# Designing a nanobody against the phosphocarrier protein HPr

The nanobody covers a largely helical surface of HPr from Bacillota, where hydrophobic side chains lie beside a polar loop.

Target sequence: MLSKKITIINESGLHARPAAILAQAAMKCDSEITIVTPEKTINPKSILGIMAAAIKKGTEIELQCEGTTEKEDLEKLAQLIESGLGE

Starting nanobody: QVQLVESGGGLVQAGGSLRLSCAASGRTFNALETAWFRQAPGKEREFVAAVNSYGSTDYADSVKGRFTISRDNAKNTVFLQMNSLKPEDTAVYYCAAATLYFEGDDIKIELYWGQGTQVTVSS

All structures and outcomes here come from computer prediction, and none has been confirmed by experiment. Each mutant is made from and compared with the parent, the best design so far. Numbering runs sequentially along each chain, without an antibody scheme. Target residues are marked HPr, and all others belong to the nanobody.

## E33Q + I107L

Q: What follows from E33Q in CDR1 and I107L in CDR3?

A: The mutant ranks far lower and cannot be placed reliably on the target. In the parent, Glu33 hydrogen-bonds to HPr Ser46 and the backbone of HPr Ile47 and Leu48, while Ile107 touches HPr Ile21. A carboxylate suits backbone NH groups, so its loss is the likelier cause, though neither replacement is isolated.

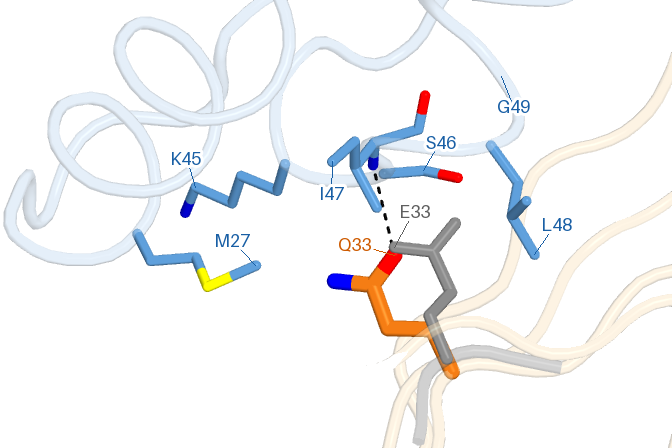
E33Q near HPr Ser46, Ile47 and Leu48, with the old side chain gray, the new one orange and target residues blue. Here and below, any dashes link polar atoms that lie close in one sampled model; the description keeps to bonds found in a majority of the models.

## L32Y + I107L

Q: How does I107L fare alongside L32Y in CDR1?

A: This pair comes out ahead in the prediction and becomes the parent. Leu107 adds HPr Ala20 to the HPr Ile21 contact, and Ile109 gains HPr Ile47. Neither Leu32 nor Tyr32 holds a steady contact. Better hydrophobic packing may explain the gain, but the credit cannot be divided.

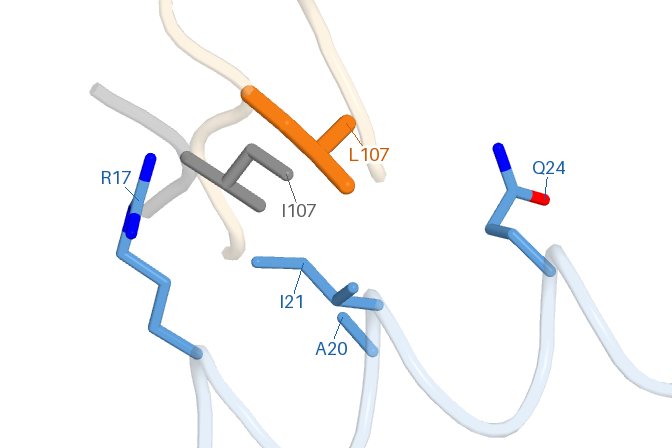
I107L beside HPr Ala20 and Ile21.

## N52D + Y54R + D58T + L107I

Q: What do N52D, Y54R and D58T in CDR2 do together with L107I?

A: They rank lower, so the parent stays. Asp52 loses asparagine's hydrogen bond to the HPr Lys45 backbone, and Arg54 gives up tyrosine's contact with HPr Met27. Thr58 bonds to HPr Asn43 and Ile107 reaches HPr Gln24, apparently without making up the loss.

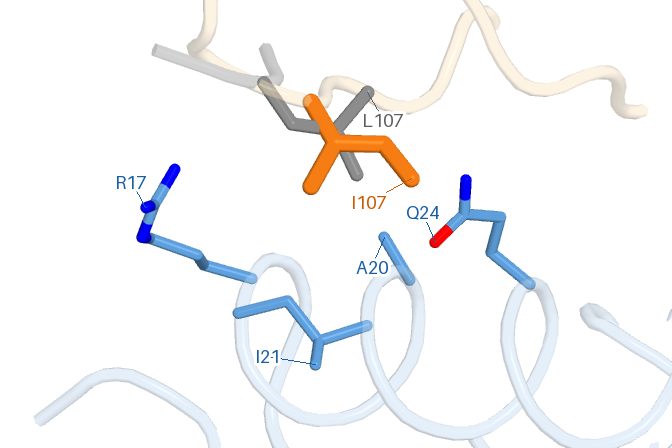
L107I near HPr Ala20, Ile21 and Gln24.

## A96P

Q: How does A96P, at the base of CDR3, compare?

A: It falls far behind in the prediction. Either residue only grazes HPr Leu48, but Phe47, Thr57 and Ile109 each lose a contact. Proline's rigid backbone and missing NH may distort the strand supporting CDR3.

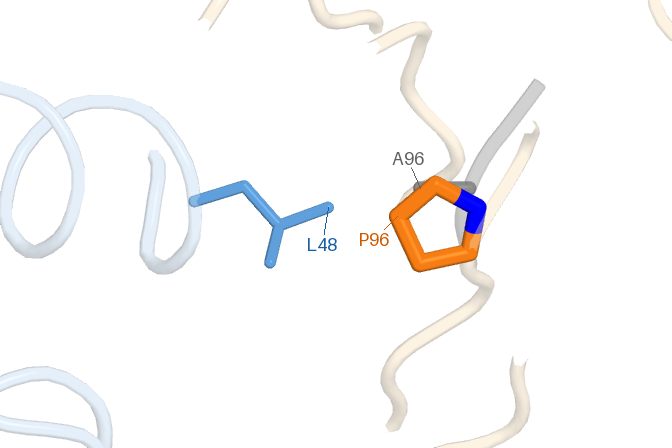
A96P beside HPr Leu48.

## S56L + T57G

Q: What happens with S56L and T57G in CDR2?

A: The mutant ranks far lower. Ser56 and the Thr57 backbone both hydrogen-bond to HPr Asn43, whereas Leu56 merely rests against it and HPr Lys45, and Gly57 hardly reaches it. This polar loop seems to favor hydrogen-bonding partners.

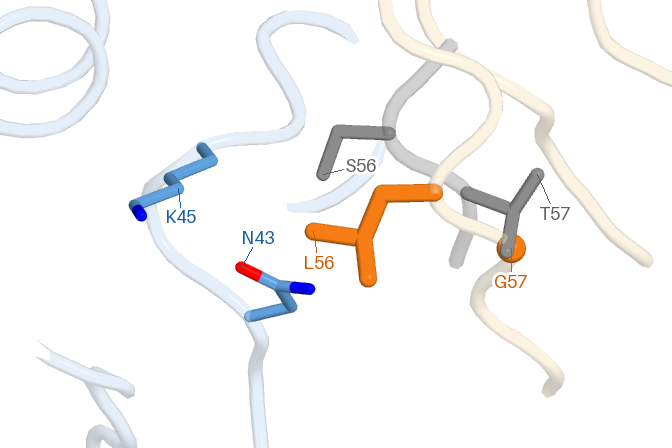
S56L and T57G near HPr Asn43 and Lys45.

## F102Y

Q: What does F102Y in CDR3 change?

A: The design ranks higher, and Tyr102 is carried forward. Phe102 has no steady contact, while tyrosine hydrogen-bonds to HPr Gln24. The added hydroxyl plausibly explains the gain by giving that amide a partner.

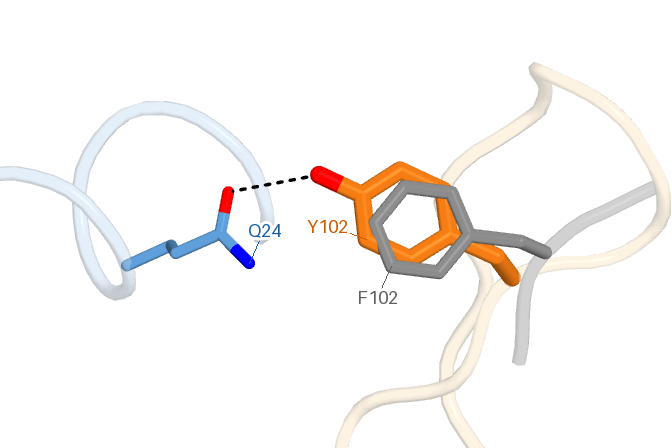
F102Y beside HPr Gln24.

## D106R

Q: What is the effect of reversing a CDR3 charge with D106R?

A: The prediction is about level, and the parent stays. The salt bridge from Asp106 to HPr Arg17 gives way to neighboring positive charges. Perhaps water screens this site enough that the pairing matters little.

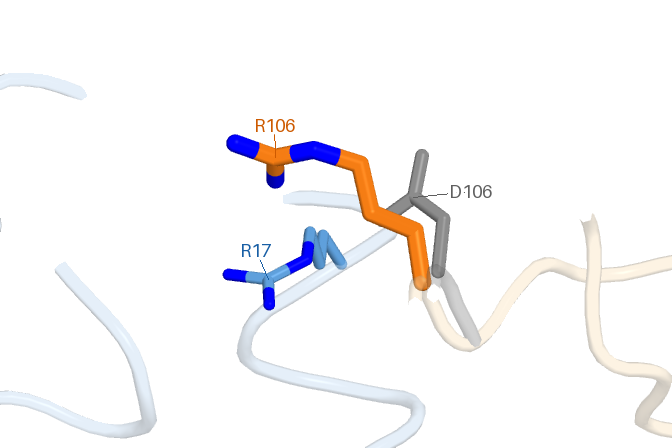
D106R beside HPr Arg17.

## S56T + L100T + D106N + I109F

Q: Where do S56T, L100T, D106N and I109F leave the design?

A: They leave it far behind in the prediction. Thr56 loses the hydrogen bond to HPr Asn43, and Asn106 the salt bridge. Thr100 bonds to HPr Gln24 but abandons leucine's packing against HPr Ala20 and Ile47, while Phe109 also loses HPr Ala20. Both polar and hydrophobic losses may contribute.

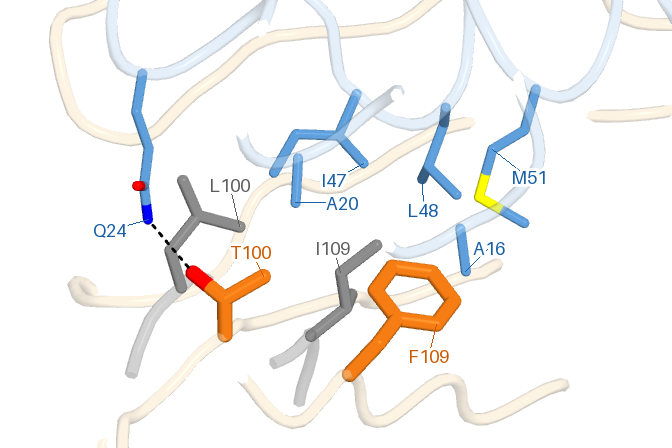
I109F and L100T near HPr Ala16, Ala20, Gln24, Ile47 and Met51.

## Y101T

Q: How does Y101T in CDR3 fare?

A: It ranks lower. Neither side chain steadily touches the target, so the contacts offer no explanation. The ring might help shape the loop.

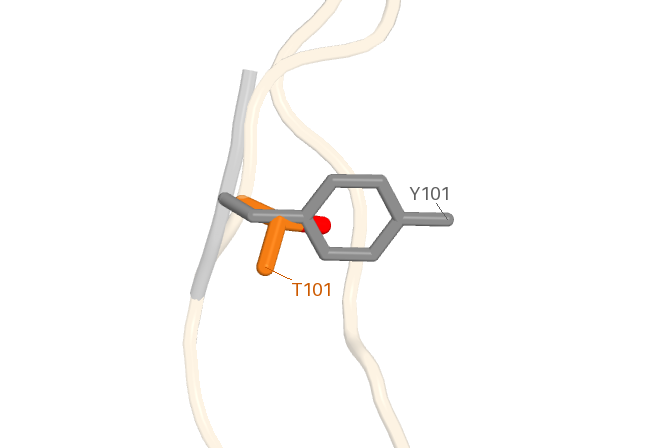
Y101T, with no target residue close enough to draw.

## A35W

Q: What comes of A35W in CDR1?

A: The mutant ranks far lower, with no dependable binding arrangement predicted. Ala35 sits against HPr Leu48, where tryptophan probably takes up room the target needs.

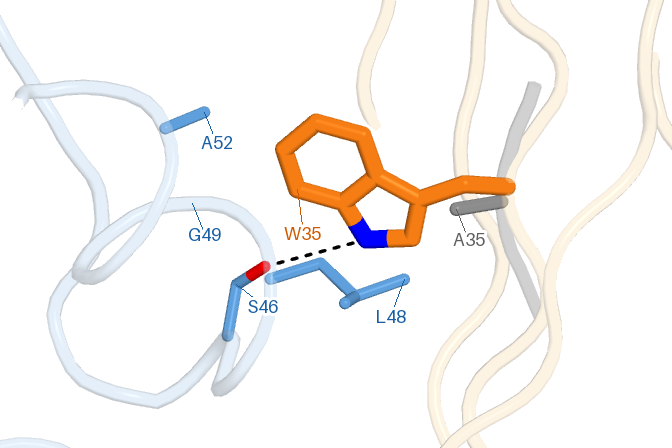
A35W near HPr Ser46, Leu48, Gly49 and Ala52.

## N30D + L107I + I109V + L111V

Q: How does N30D in CDR1 combine with L107I, I109V and L111V?

A: The combination comes out ahead in the prediction, and all four enter the parent. Val111 settles against HPr Leu48, which Leu111 only brushes. Tyr32 now meets HPr Ile47 and hydrogen-bonds to the HPr Lys45 backbone. Ile107 drops HPr Gln24, Val109 keeps only HPr Ala16, and position 30 still has no steady contact. Smaller side chains may let the surfaces seat better, though no replacement is isolated.

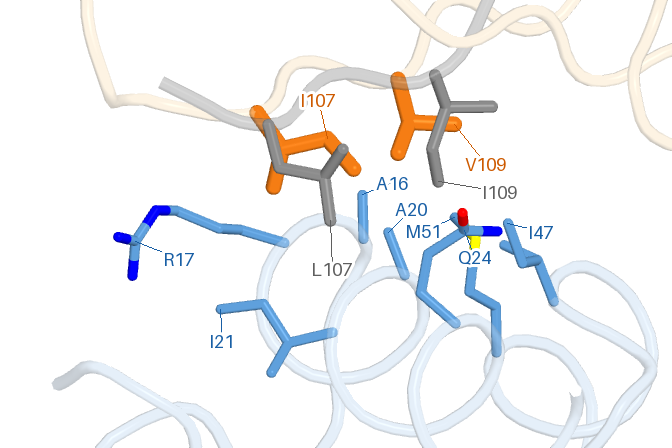
L107I and I109V near HPr Ala16, Ala20, Ile21 and Ile47.

## Y101T + I107L

Q: What does pairing Y101T with I107L do?

A: The pair ranks lower. Leu107 trades packing against HPr Ala20 and Ile21 for a backbone hydrogen bond to HPr Arg17, and Asp58 loses its bond to HPr Asn43. Thr101 again has no steady contact, but its earlier result suggests it accounts for some of the drop.

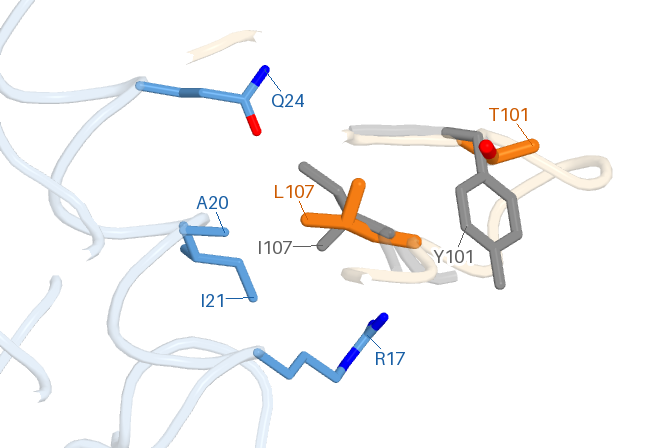
I107L and Y101T, shown with HPr Arg17, Ala20, Ile21 and Gln24.

## D58R + A96I + D106K + V109I

Q: What results from D58R, A96I, D106K and V109I?

A: The mutant ranks far lower, and the nanobody shifts on the target. Arg58 bonds to the backbone of HPr Gly49 instead of HPr Asn43, and Lys106 leaves HPr Arg17. Ile96 meets HPr Leu48 and Met51, while Ile109 moves to HPr Ala20 and Gln24. Tyr32 and Glu33 both lose backbone bonds to the target, which the new packing seemingly cannot offset.

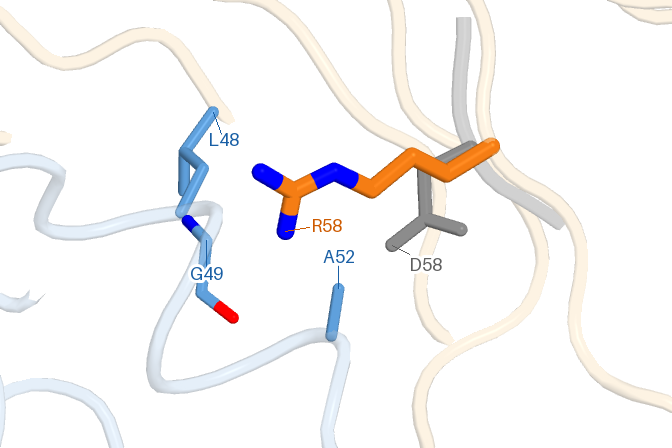
D58R near HPr Leu48, Gly49 and Ala52, with the old binder laid onto the new pose.

## E33T + S56E

Q: How do E33T and S56E compare with the parent?

A: They come out far behind, and the prediction finds no reliable placement. Threonine is shorter than glutamate and uncharged, so it probably cannot maintain the bonds around HPr Ser46. Replacing Ser56, a partner of HPr Asn43, may also contribute.

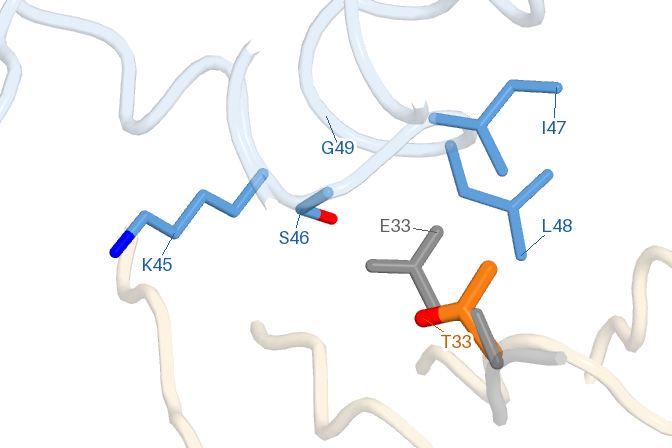
E33T near HPr Ser46, Ile47 and Leu48.

## D106R on the current parent

Q: What does D106R do in this background?

A: The ranking is essentially unchanged, so Asp106 remains. Arg106 lies against HPr Arg17 despite their like charges, again suggesting that the salt bridge is dispensable.

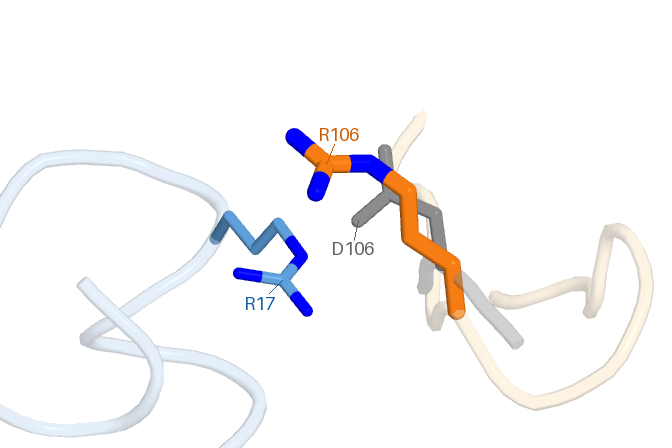
D106R next to HPr Arg17.

## S56F + D58T + L100R + V109F

Q: What is predicted for S56F, D58T, L100R and V109F?

A: Together they rank far lower. Phe56 and Thr58 both lose their hydrogen bonds to HPr Asn43, and Arg100 gives up leucine's contact with HPr Ile47. Phe56 reaches HPr Met27 and Phe109 adds HPr Ala20 and Ile47, but this extra packing appears a poor exchange.

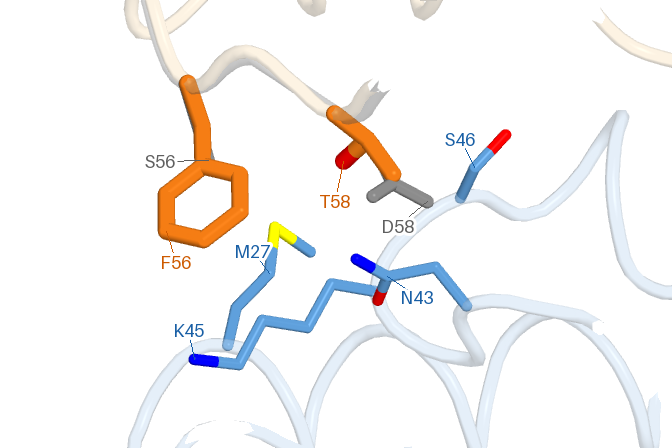
D58T and S56F near HPr Met27, Asn43, Lys45 and Ser46, with the old binder laid onto the new pose.

## A97V + V111W

Q: What happens when A97V and V111W enlarge two CDR3 side chains?

A: The design drops far behind in the prediction. Position 97 still only skims HPr Leu48, while Trp111 leaves that residue for HPr Ala16 and Met51. The large ring may fit poorly, although Val97 could also disturb the loop.

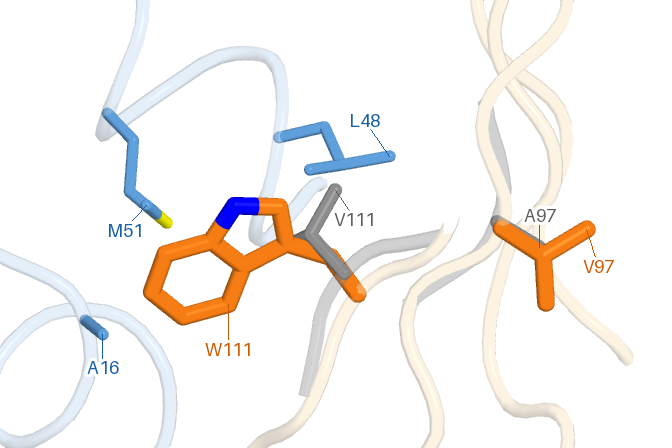
V111W and A97V near HPr Ala16, Leu48 and Met51.

## A96V + A98L + V109R + V111T

Q: How do A96V, A98L, V109R and V111T in CDR3 fare?

A: This mutant ranks far lower. Val96 remains marginal and Leu98 adds HPr Ile47, but Arg109 scarcely touches HPr Ala16 and Thr111 loses HPr Leu48. Tyr32 also loses its backbone bond to the target. Crowding and polar groups on a hydrophobic patch are both plausible causes.

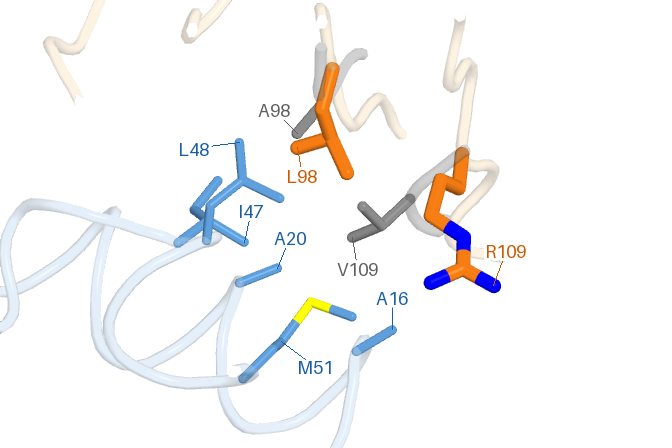
A98L and V109R near HPr Ala16, Ile47, Leu48 and Met51.

## The resulting design

The best design carries N30D + L32Y + F102Y + I109V + L111V, with position 107 back at isoleucine. It ranks far higher than the start, and its predicted interface is confident.

Final nanobody: QVQLVESGGGLVQAGGSLRLSCAASGRTFDAYETAWFRQAPGKEREFVAAVNSYGSTDYADSVKGRFTISRDNAKNTVFLQMNSLKPEDTAVYYCAAATLYYEGDDIKVEVYWGQGTQVTVSS

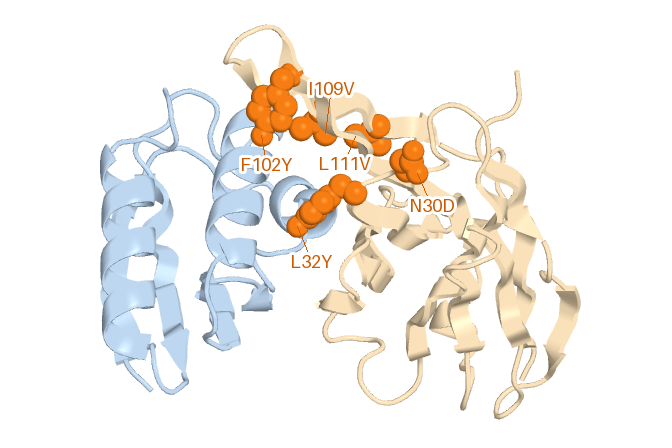
The final complex, with HPr pale blue, the nanobody pale orange and side chains that differ from the start as orange spheres.

## What HPr wants from a binder

The predictions favor Glu33 facing HPr Ser46 and the backbone of HPr Ile47 and Leu48. Both mutants replacing it lose a reliable placement, though each carries another replacement. Along the polar loop, they favor hydrogen bonds from Tyr32 and Asn52 to the HPr Lys45 backbone, and from Ser56, Thr57 and Asp58 to HPr Asn43.

Around HPr Leu48, the favored arrangement is compact Ala35, Ala98 and Val111, flanked by framework Phe37 and Phe47. Aliphatic Leu100, Ile107 and Val109 cover HPr Ile47, Ala20, Ile21 and Ala16, while Tyr32 and Tyr54 meet HPr Met27. Tyrosine is also preferred at 101 and 102, although neither holds a steady contact in the final model. Position 106 tolerates aspartate or arginine.

The predictions argue against tryptophan at 35, proline at 96 and threonine at 101. Less directly, the combined replacements warn against adding bulk around HPr Leu48, putting polar side chains on the hydrophobic patch, or trading the hydrogen bonds to HPr Asn43 for extra packing.